# Side-chain changes in a minibinder against a Deinococcus rhodanese domain

An exposed tyrosine, flanked by leucine and arginine on one helix, marks the binding site on this rhodanese domain-containing protein from Deinococcus. The binder is a helical protein of 94 residues. All structures and binding outcomes here are computed, and none has been tested experimentally.

Target sequence: MPTVIDLRRPEERERAPLPGSVALTLEEIEDGAHGLRPEQGPFTVICTLGTRADLAARYLRADGLDARRGSPD

Starting binder: MLREVIEYLSKLLDRLIAEDRKNGRGSEEYFEEYRELKEEIREKMLEIVKDDEEQRRRVEEIYNEVAAETEYIFEFLSDLIVKLEKLLREEEAQ

Predicted complex (target, then binder):
Amino acid sequence: MPTVIDLRRPEERERAPLPGSVALTLEEIEDGAHGLRPEQGPFTVICTLGTRADLAARYLRADGLDARRGSPD
Amino acid sequence: MLREVIEYLSKLLDRLIAEDRKNGRGSEEYFEEYRELKEEIREKMLEIVKDDEEQRRRVEEIYNEVAAETEYIFEFLSDLIVKLEKLLREEEAQ
């Protein structure tokens, strides 16, 4: 079961909650300051439009994690 | 042919991200507009789909849309990829 990484702003997350997701920012992921470990994976990254999630997933893959872009429900 | 465009863009973006991880975020080139690179990307995308006029038109439309809205090269490439993947899914559903 994939771990969902939610890049959306707090307002957006409150409007459409994703229980059990991990909230991070694209900046935290770009900086390598995400703290994620391989055993927590695989990861599905979501945002509002998909572009930031694609970038974040690519950065996480560069860090050796199994990550892909997803679509929010 | 859309898959080939997506693959080209993905490899380029992954390379830029790898360089960013290696060199750190303080690089001056990281924040530049990348005007020459964007034109090279346009030419390559259109070359890949040159034999299918309808695909070429759609690819050019997507490029122009993204180029008008996005200056940052990482977002530019990612937005192209996302929009082209959507187009690919739509064509494969027909």
């Amino acid at each position: 079961m994939p771990t969902v990484i939610d890049l959306r702003r707090p307002e957006e997350r409150e409007r459409a909650p994703l229980p059990g997701s991990v909230a991070l920012t694209l900046e935290e992921i770009e900086d390598g300051a995400h703290g994620l470990r391989p055993e927590q994976g695989p990861f599905t990254v979501i945002c509002t439009l998909g572009t930031r999630a694609d970038l974040a997933a690519r950065y996480l893959r560069a860090d050796g994690l199994d990550a892909r872009r997803g679509s929010p429900d | 042919m859309l898959r080939e465009v997506i693959e080209y863009l993905s490899k380029l973006l992954d390379r830029l991200i790898a360089e960013d991880r290696k060199n750190g975020r303080g690089s001056e080139e990281y924040f530049e507009e990348y005007r020459e690179l964007k034109e090279e990307i346009r030419e390559k995308m259109l070359e890949i789909v040159k034999d299918d006029e309808e695909q070429r038109r759609r690819v050019e439309e997507i490029y122009n849309e993204v180029a008008a809205e996005t200056e940052y090269i990482f977002e530019f490439l990612s937005d192209l990829i996302v929009k082209l993947e959507k187009l690919l899914r739509e064509e494969e559903a027909q």

The binder's first helix faces target Arg58 and Tyr59, while its fourth runs past target Thr51, Asp54 and Leu55. Each round alters the parent sequence, the best design so far, and is compared with it. Substitutions are always in the binder.

## Round 1

Ser78 to Gly with Asp79 to Glu is predicted to bind more weakly. In the fourth helix, Ser78 hydrogen-bonds to target Asp54 and the Thr51 backbone, and rests against Leu55. Glycine only grazes the target, whereas Glu79 keeps its bond to target Thr51, suggesting that losing serine matters more.

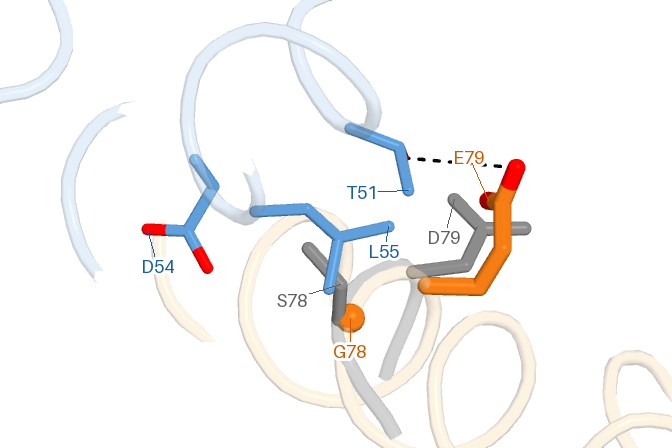
Ser78 to Gly and Asp79 to Glu near Thr51, Asp54 and Leu55, with old side chains gray, new ones orange and target residues blue. Here and below, any dashes link polar atoms that lie close in one sampled model; a bond that most other predictions lack is treated as absent in the text.

## Round 2

Ile17 to Val with Thr70 to Gln raises predicted affinity, and both enter the parent sequence. Valine keeps the first helix's contacts with target Arg58 and Tyr59, while loop position 70 has no lasting contact either way. Binder Asp20 and Arg25 gain contacts with target Tyr59, perhaps through closer seating, although Ser78 loses its bond to target Asp54.

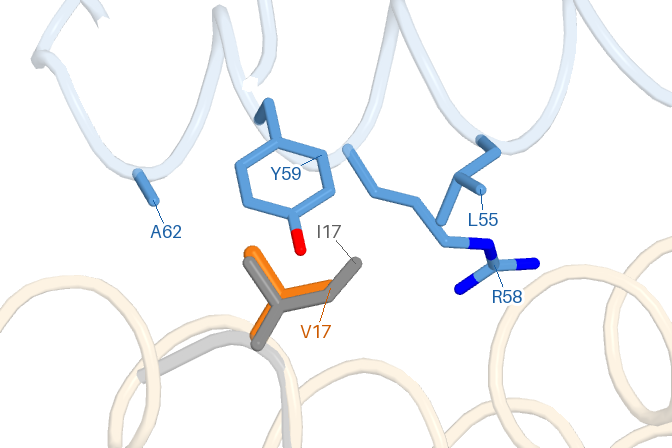
Ile17 to Val beside target Leu55, Arg58, Tyr59 and Ala62.

## Round 3

With Asn23 to Glu and Glu85 to Gln, predicted affinity is much lower. Position 23 stays clear of the target, but neutral Gln85 gives up the salt bridge to target Arg69, a plausible cause.

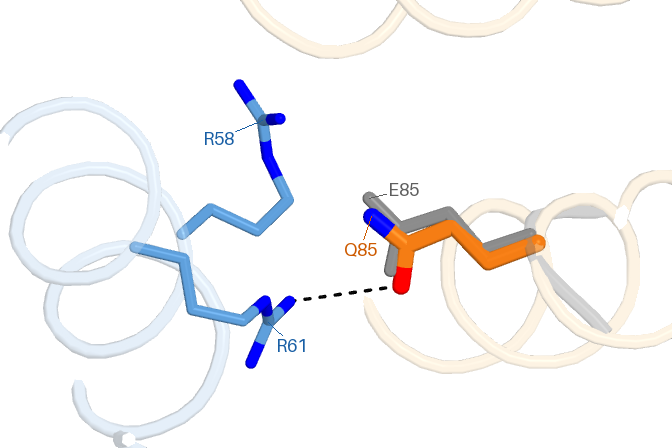
Glu85 to Gln with target Arg58 and Arg61, the old binder overlaid on the new pose.

## Round 4

Leu13 to Val with Ser78 to Asp is predicted to bind much more weakly. The shorter valine touches target Arg58 but no longer Leu55. Asp78 gains a salt bridge to target Arg52, yet loses the Thr51 backbone bond and sits near the like-charged Asp54.

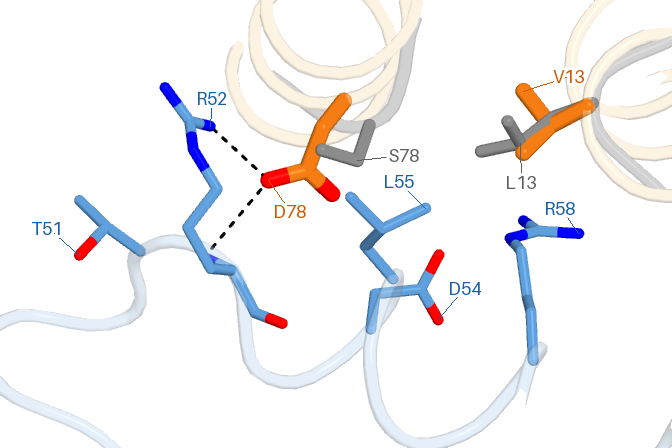
Ser78 to Asp and Leu13 to Val near target Thr51, Arg52, Asp54, Leu55 and Arg58.

## Round 5

Arg21 to His with Ser78 to Leu sharply lowers predicted affinity, leaving no reliable binding pose. In the parent sequence, Arg21 lies against target Tyr59, pairs with Asp63 and hydrogen-bonds to the backbone of Ile29 and Glu30. Histidine probably cannot span that network, and leucine lacks serine's hydroxyl.

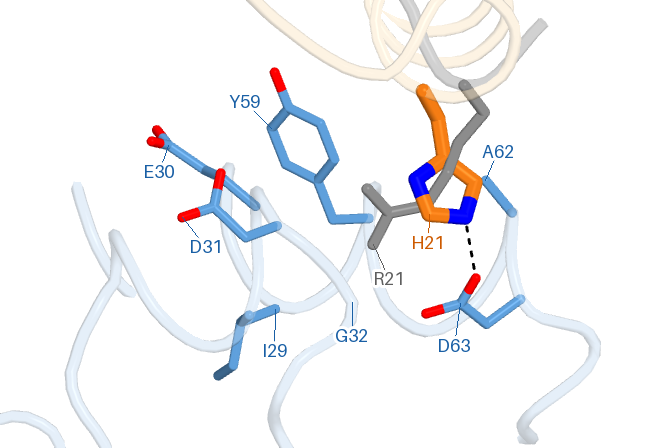
Arg21 to His near target Ile29, Glu30, Tyr59 and Asp63.

## Round 6

Gly26 to Ser with Glu75 to Leu is predicted to bind more tightly, and both are carried forward. Loop position 26 makes no lasting contact. Leu75 keeps the contact with target Leu55 while removing a negative charge near target Glu30, so a better hydrophobic match and less repulsion may explain the gain.

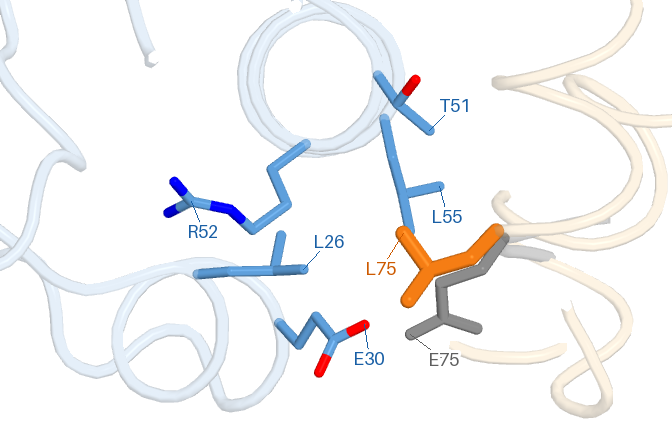
Glu75 to Leu among target Leu26, Glu30, Arg52 and Leu55.

## Round 7

For Leu13 to Ile with Arg21 to Ser, predicted affinity is far lower and the pose is uncertain. Serine has neither the reach nor the charge to engage target Asp63 as arginine does, though isoleucine may also contribute.

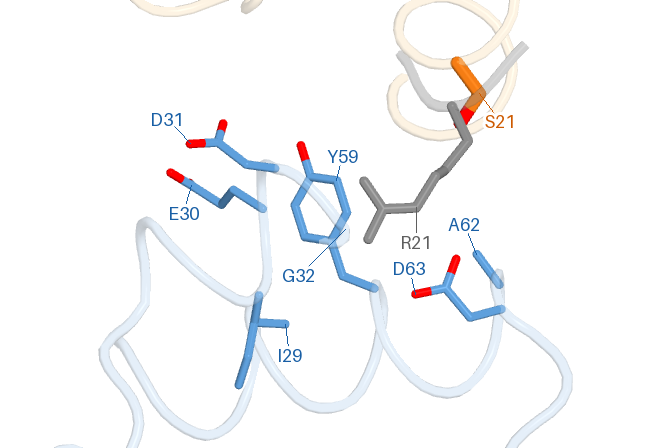
Arg21 to Ser near target Glu30, Tyr59 and Asp63, with the variant overlaid on the earlier pose.

## Round 8

Leu75 to Pro with Asp79 to Glu is predicted to bind far more weakly. Proline barely reaches target Leu55 and may distort the fourth helix. Glu79 touches target Thr51 without the former hydrogen bond, and binder Leu13 and Ser78 lose contact with target Leu55.

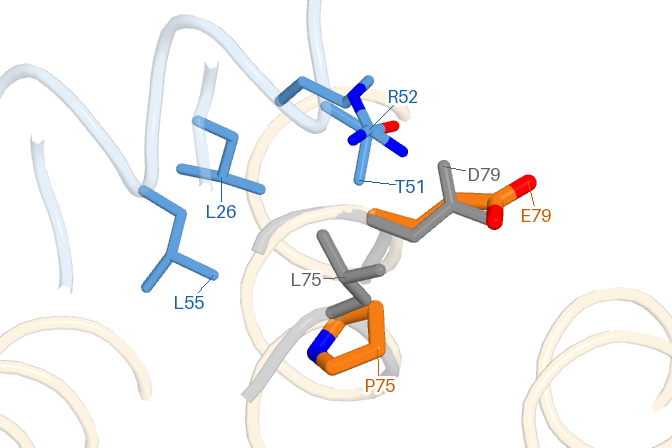
Leu75 to Pro and Asp79 to Glu near target Thr51, Arg52 and Leu55.

## Round 9

Leu13 to Asp with Lys86 to His leaves predicted affinity about level, and the parent sequence stands. Asp13 loses target Leu55 and approaches the like-charged Asp54, but forms a salt bridge with Arg58. That bridge and another from binder Asp14 to target Arg61 may compensate. Position 86 stays out of contact.

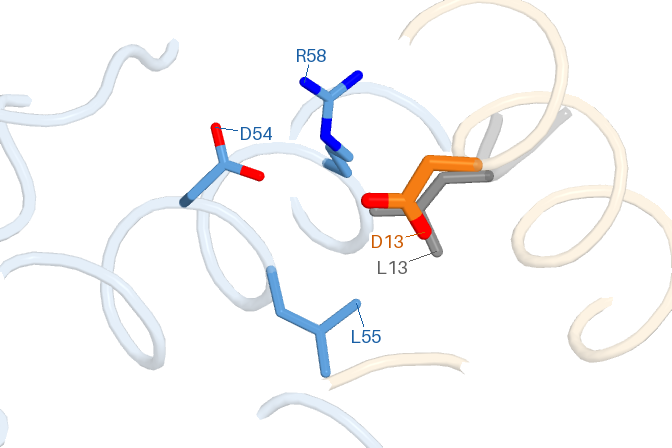
Leu13 to Asp beside target Asp54, Leu55 and Arg58.

## Round 10

Predicted affinity falls steeply with Arg21 to Trp and Leu75 to Arg, and no dependable pose emerges. Tryptophan cannot form the salt bridge to target Asp63, while Arg75 would bring a charge to the hydrophobic target Leu55. Either could be responsible.

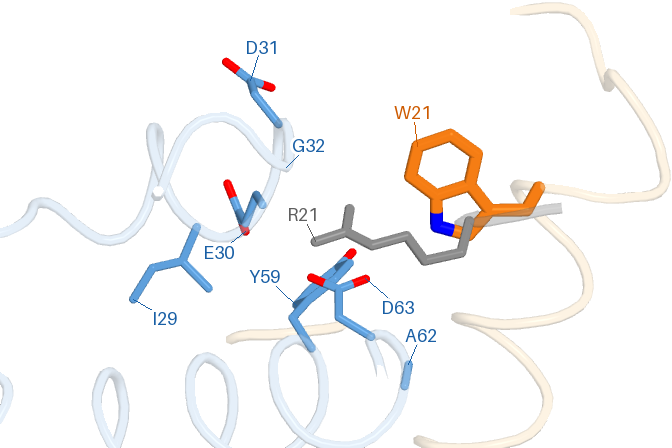
Arg21 to Trp near target Glu30, Tyr59 and Asp63, with the variant overlaid on the earlier pose.

## Round 11

Leu75 to Trp with Ser78 to Val is predicted to bind much more weakly. Tryptophan extends its contacts to target Leu26, Thr51 and Arg52, but binder positions 78 and 79 both lose their hydrogen bonds to target Thr51. The added bulk apparently fails to compensate.

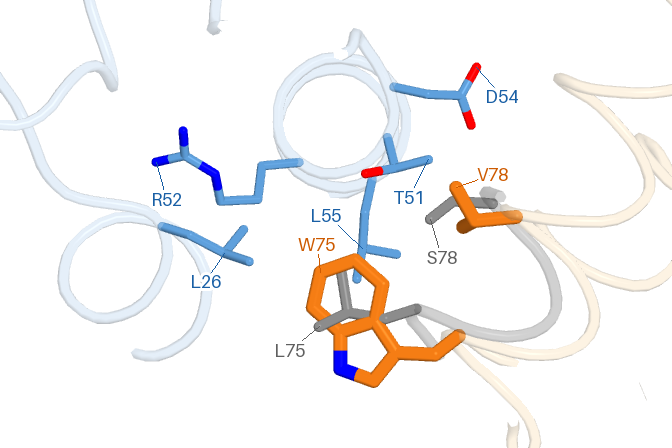
Leu75 to Trp and Ser78 to Val near target Leu26, Thr51, Arg52 and Leu55.

## Round 12

Val17 to Ile with Lys86 to Arg makes little difference to predicted affinity and is not retained. Isoleucine adds a contact with target Leu55, and Arg86 bonds to the target Leu49 backbone. These contacts do not explain the flat result.

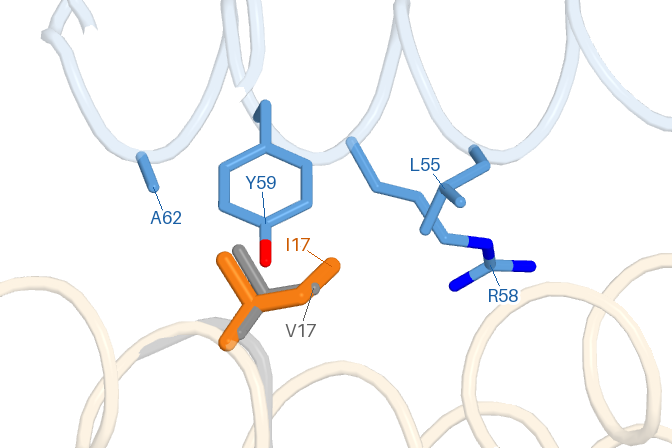
Val17 to Ile beside target Leu55, Arg58 and Tyr59.

## Round 13

Asp14 to Glu with Arg21 to Lys gives lower predicted affinity. Glu14 preserves the salt bridge to target Arg58. Lysine still meets target Tyr59 and Asp63 but loses the backbone bonds to Ile29 and Glu30, suggesting that arginine's branched, hydrogen-bonding tip matters beyond its charge.

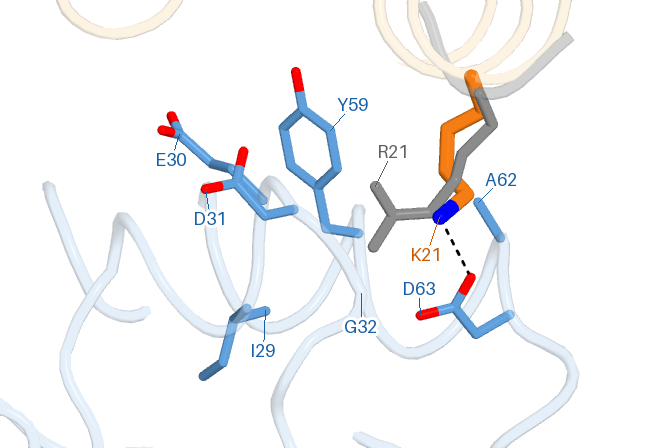
Arg21 to Lys near target Ile29, Glu30, Tyr59, Ala62 and Asp63.

## Round 14

With Asp20 to Tyr and Ser78 to His, the design is predicted to bind far more weakly and has no trustworthy pose. Both replace small hydrogen-bonding side chains with rings, which may crowd target Tyr59 and Thr51, respectively.

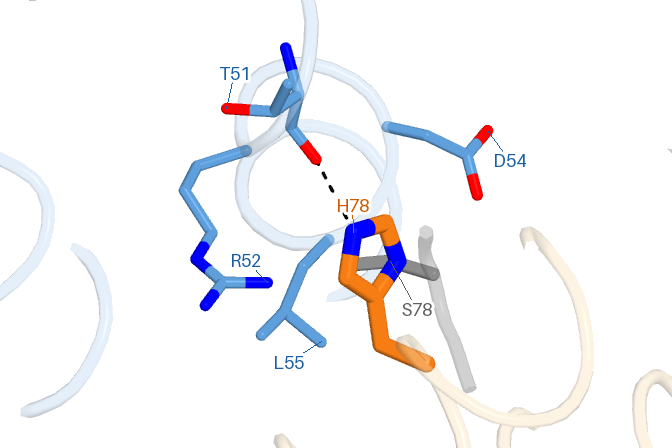
Ser78 to His near target Thr51, Asp54 and Leu55.

## Round 15

Predicted affinity is essentially unchanged by Phe74 to Asn with Glu85 to Asp, so neither is kept. Asn74 still touches target Leu55 and trades packing against Tyr59 for a hydrogen bond. Asp85 retains the bridge to target Arg69, consistent with charge mattering more than length there.

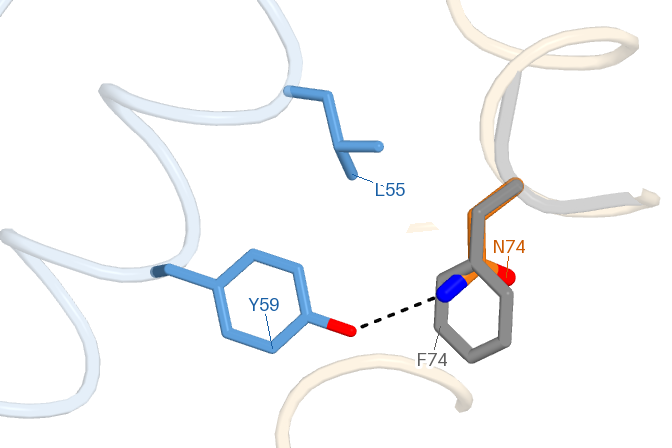
Phe74 to Asn beside target Leu55 and Tyr59.

## Round 16

Leu13 to Ile with Val17 to Ala greatly lowers predicted affinity. Isoleucine keeps leucine's partners, while alanine reaches target Tyr59 but no longer Arg58. Position 17 may now be too small, although isoleucine's different shape could also matter.

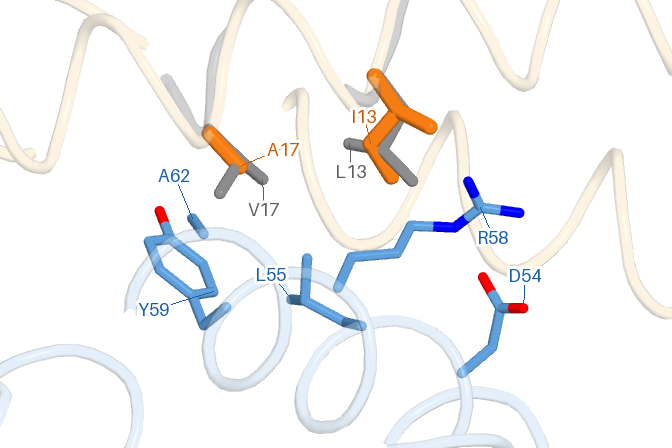
Leu13 to Ile and Val17 to Ala near target Leu55, Arg58 and Tyr59.

## Round 17

Asp14 to Glu with Ser78 to Ile is predicted to bind much more weakly, with its placement unresolved. Glu14 kept its salt bridge in round 13, so suspicion falls on isoleucine, whose side chain cannot hydrogen-bond to the target Thr51 backbone.

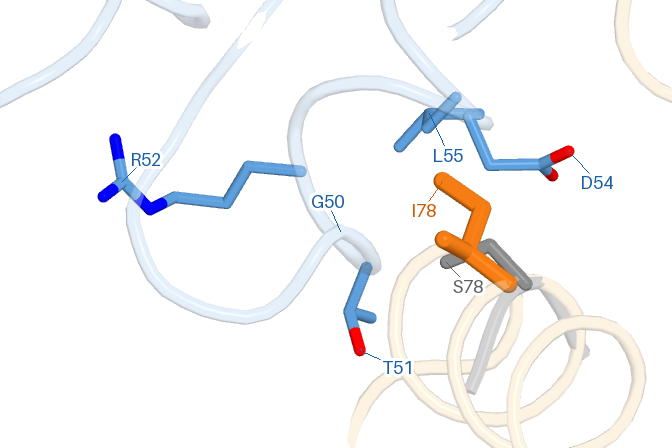
Ser78 to Ile near target Thr51, Asp54 and Leu55, with the variant overlaid on the earlier pose.

## Round 18

For Val17 to Ile with Ser78 to Leu, predicted affinity is far lower and no credible pose is found. Ile17 was tolerated in round 12, which points to Leu78, probably too bulky and nonpolar for the space beside target Thr51 and Asp54.

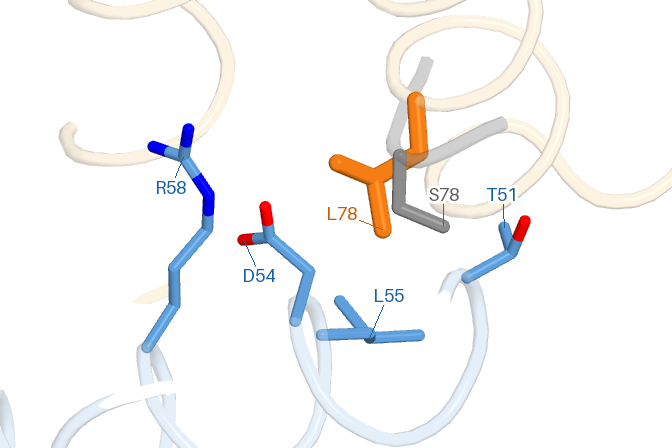
Ser78 to Leu near target Thr51, Asp54, Leu55 and Arg58.

## Round 19

Arg25 to Trp with Leu75 to Phe is predicted to bind more weakly. Loop residue 25 loses its salt bridge to target Glu30. Phenylalanine adds contacts with target Leu26 and Arg52, but binder Ser78 loses touch with target Leu55. The two effects cannot be separated.

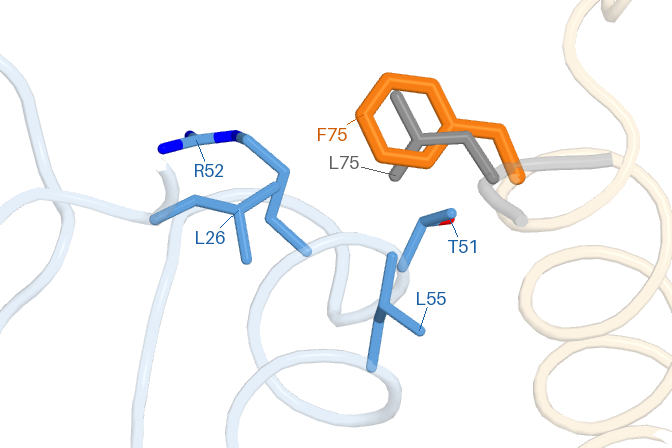
Leu75 to Phe among target Leu26, Thr51, Arg52 and Leu55.

## What the predictions favor

The best design comes from round 6 and carries Ile17 to Val, Gly26 to Ser, Thr70 to Gln and Glu75 to Leu. It is predicted to bind much more tightly than the starting binder, with a confidently modelled interface.

Final binder: MLREVIEYLSKLLDRLVAEDRKNGRSSEEYFEEYRELKEEIREKMLEIVKDDEEQRRRVEEIYNEVAAEQEYIFLFLSDLIVKLEKLLREEEAQ

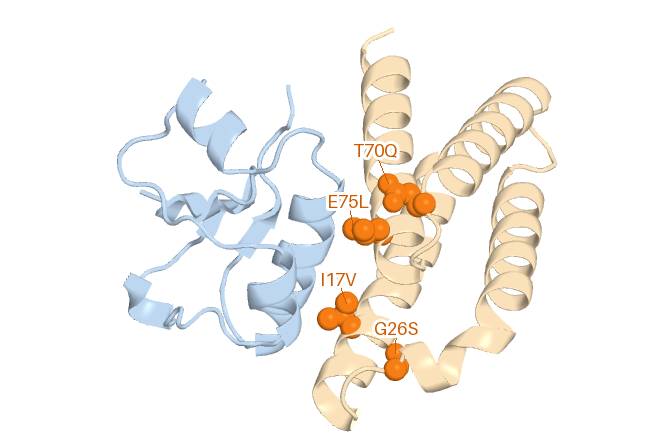
The final complex, with the target pale blue, the binder pale orange and side chains that differ from the start as orange spheres.

Because substitutions come in pairs, preferences at single positions are inferences. The clearest are arginine at binder position 21, linking target Tyr59, Asp63 and the Ile29 and Glu30 backbone, and serine at 78, small enough to fit beside target Leu55 while bonding to the Thr51 backbone. Every variant replacing either has lower predicted affinity.

Between these anchors, the predictions favor moderate hydrophobic side chains: valine or isoleucine at 17 against target Arg58 and Tyr59, and leucine at 75 against target Leu55. Around them, the favored design keeps acids at 14 and 85 for target Arg58 and Arg69, Arg25 for target Glu30, and aspartates at 20 and 79 for target Tyr59 and Thr51. Positions 13 and 74 appear to accept polar residues that form replacement bonds.

The predictions argue against bulk or charge at 78, proline, charge or large rings at 75, alanine at 17, and losing the acid at 85. At this site, extra packing does not appear to repay the loss of well-placed polar bonds.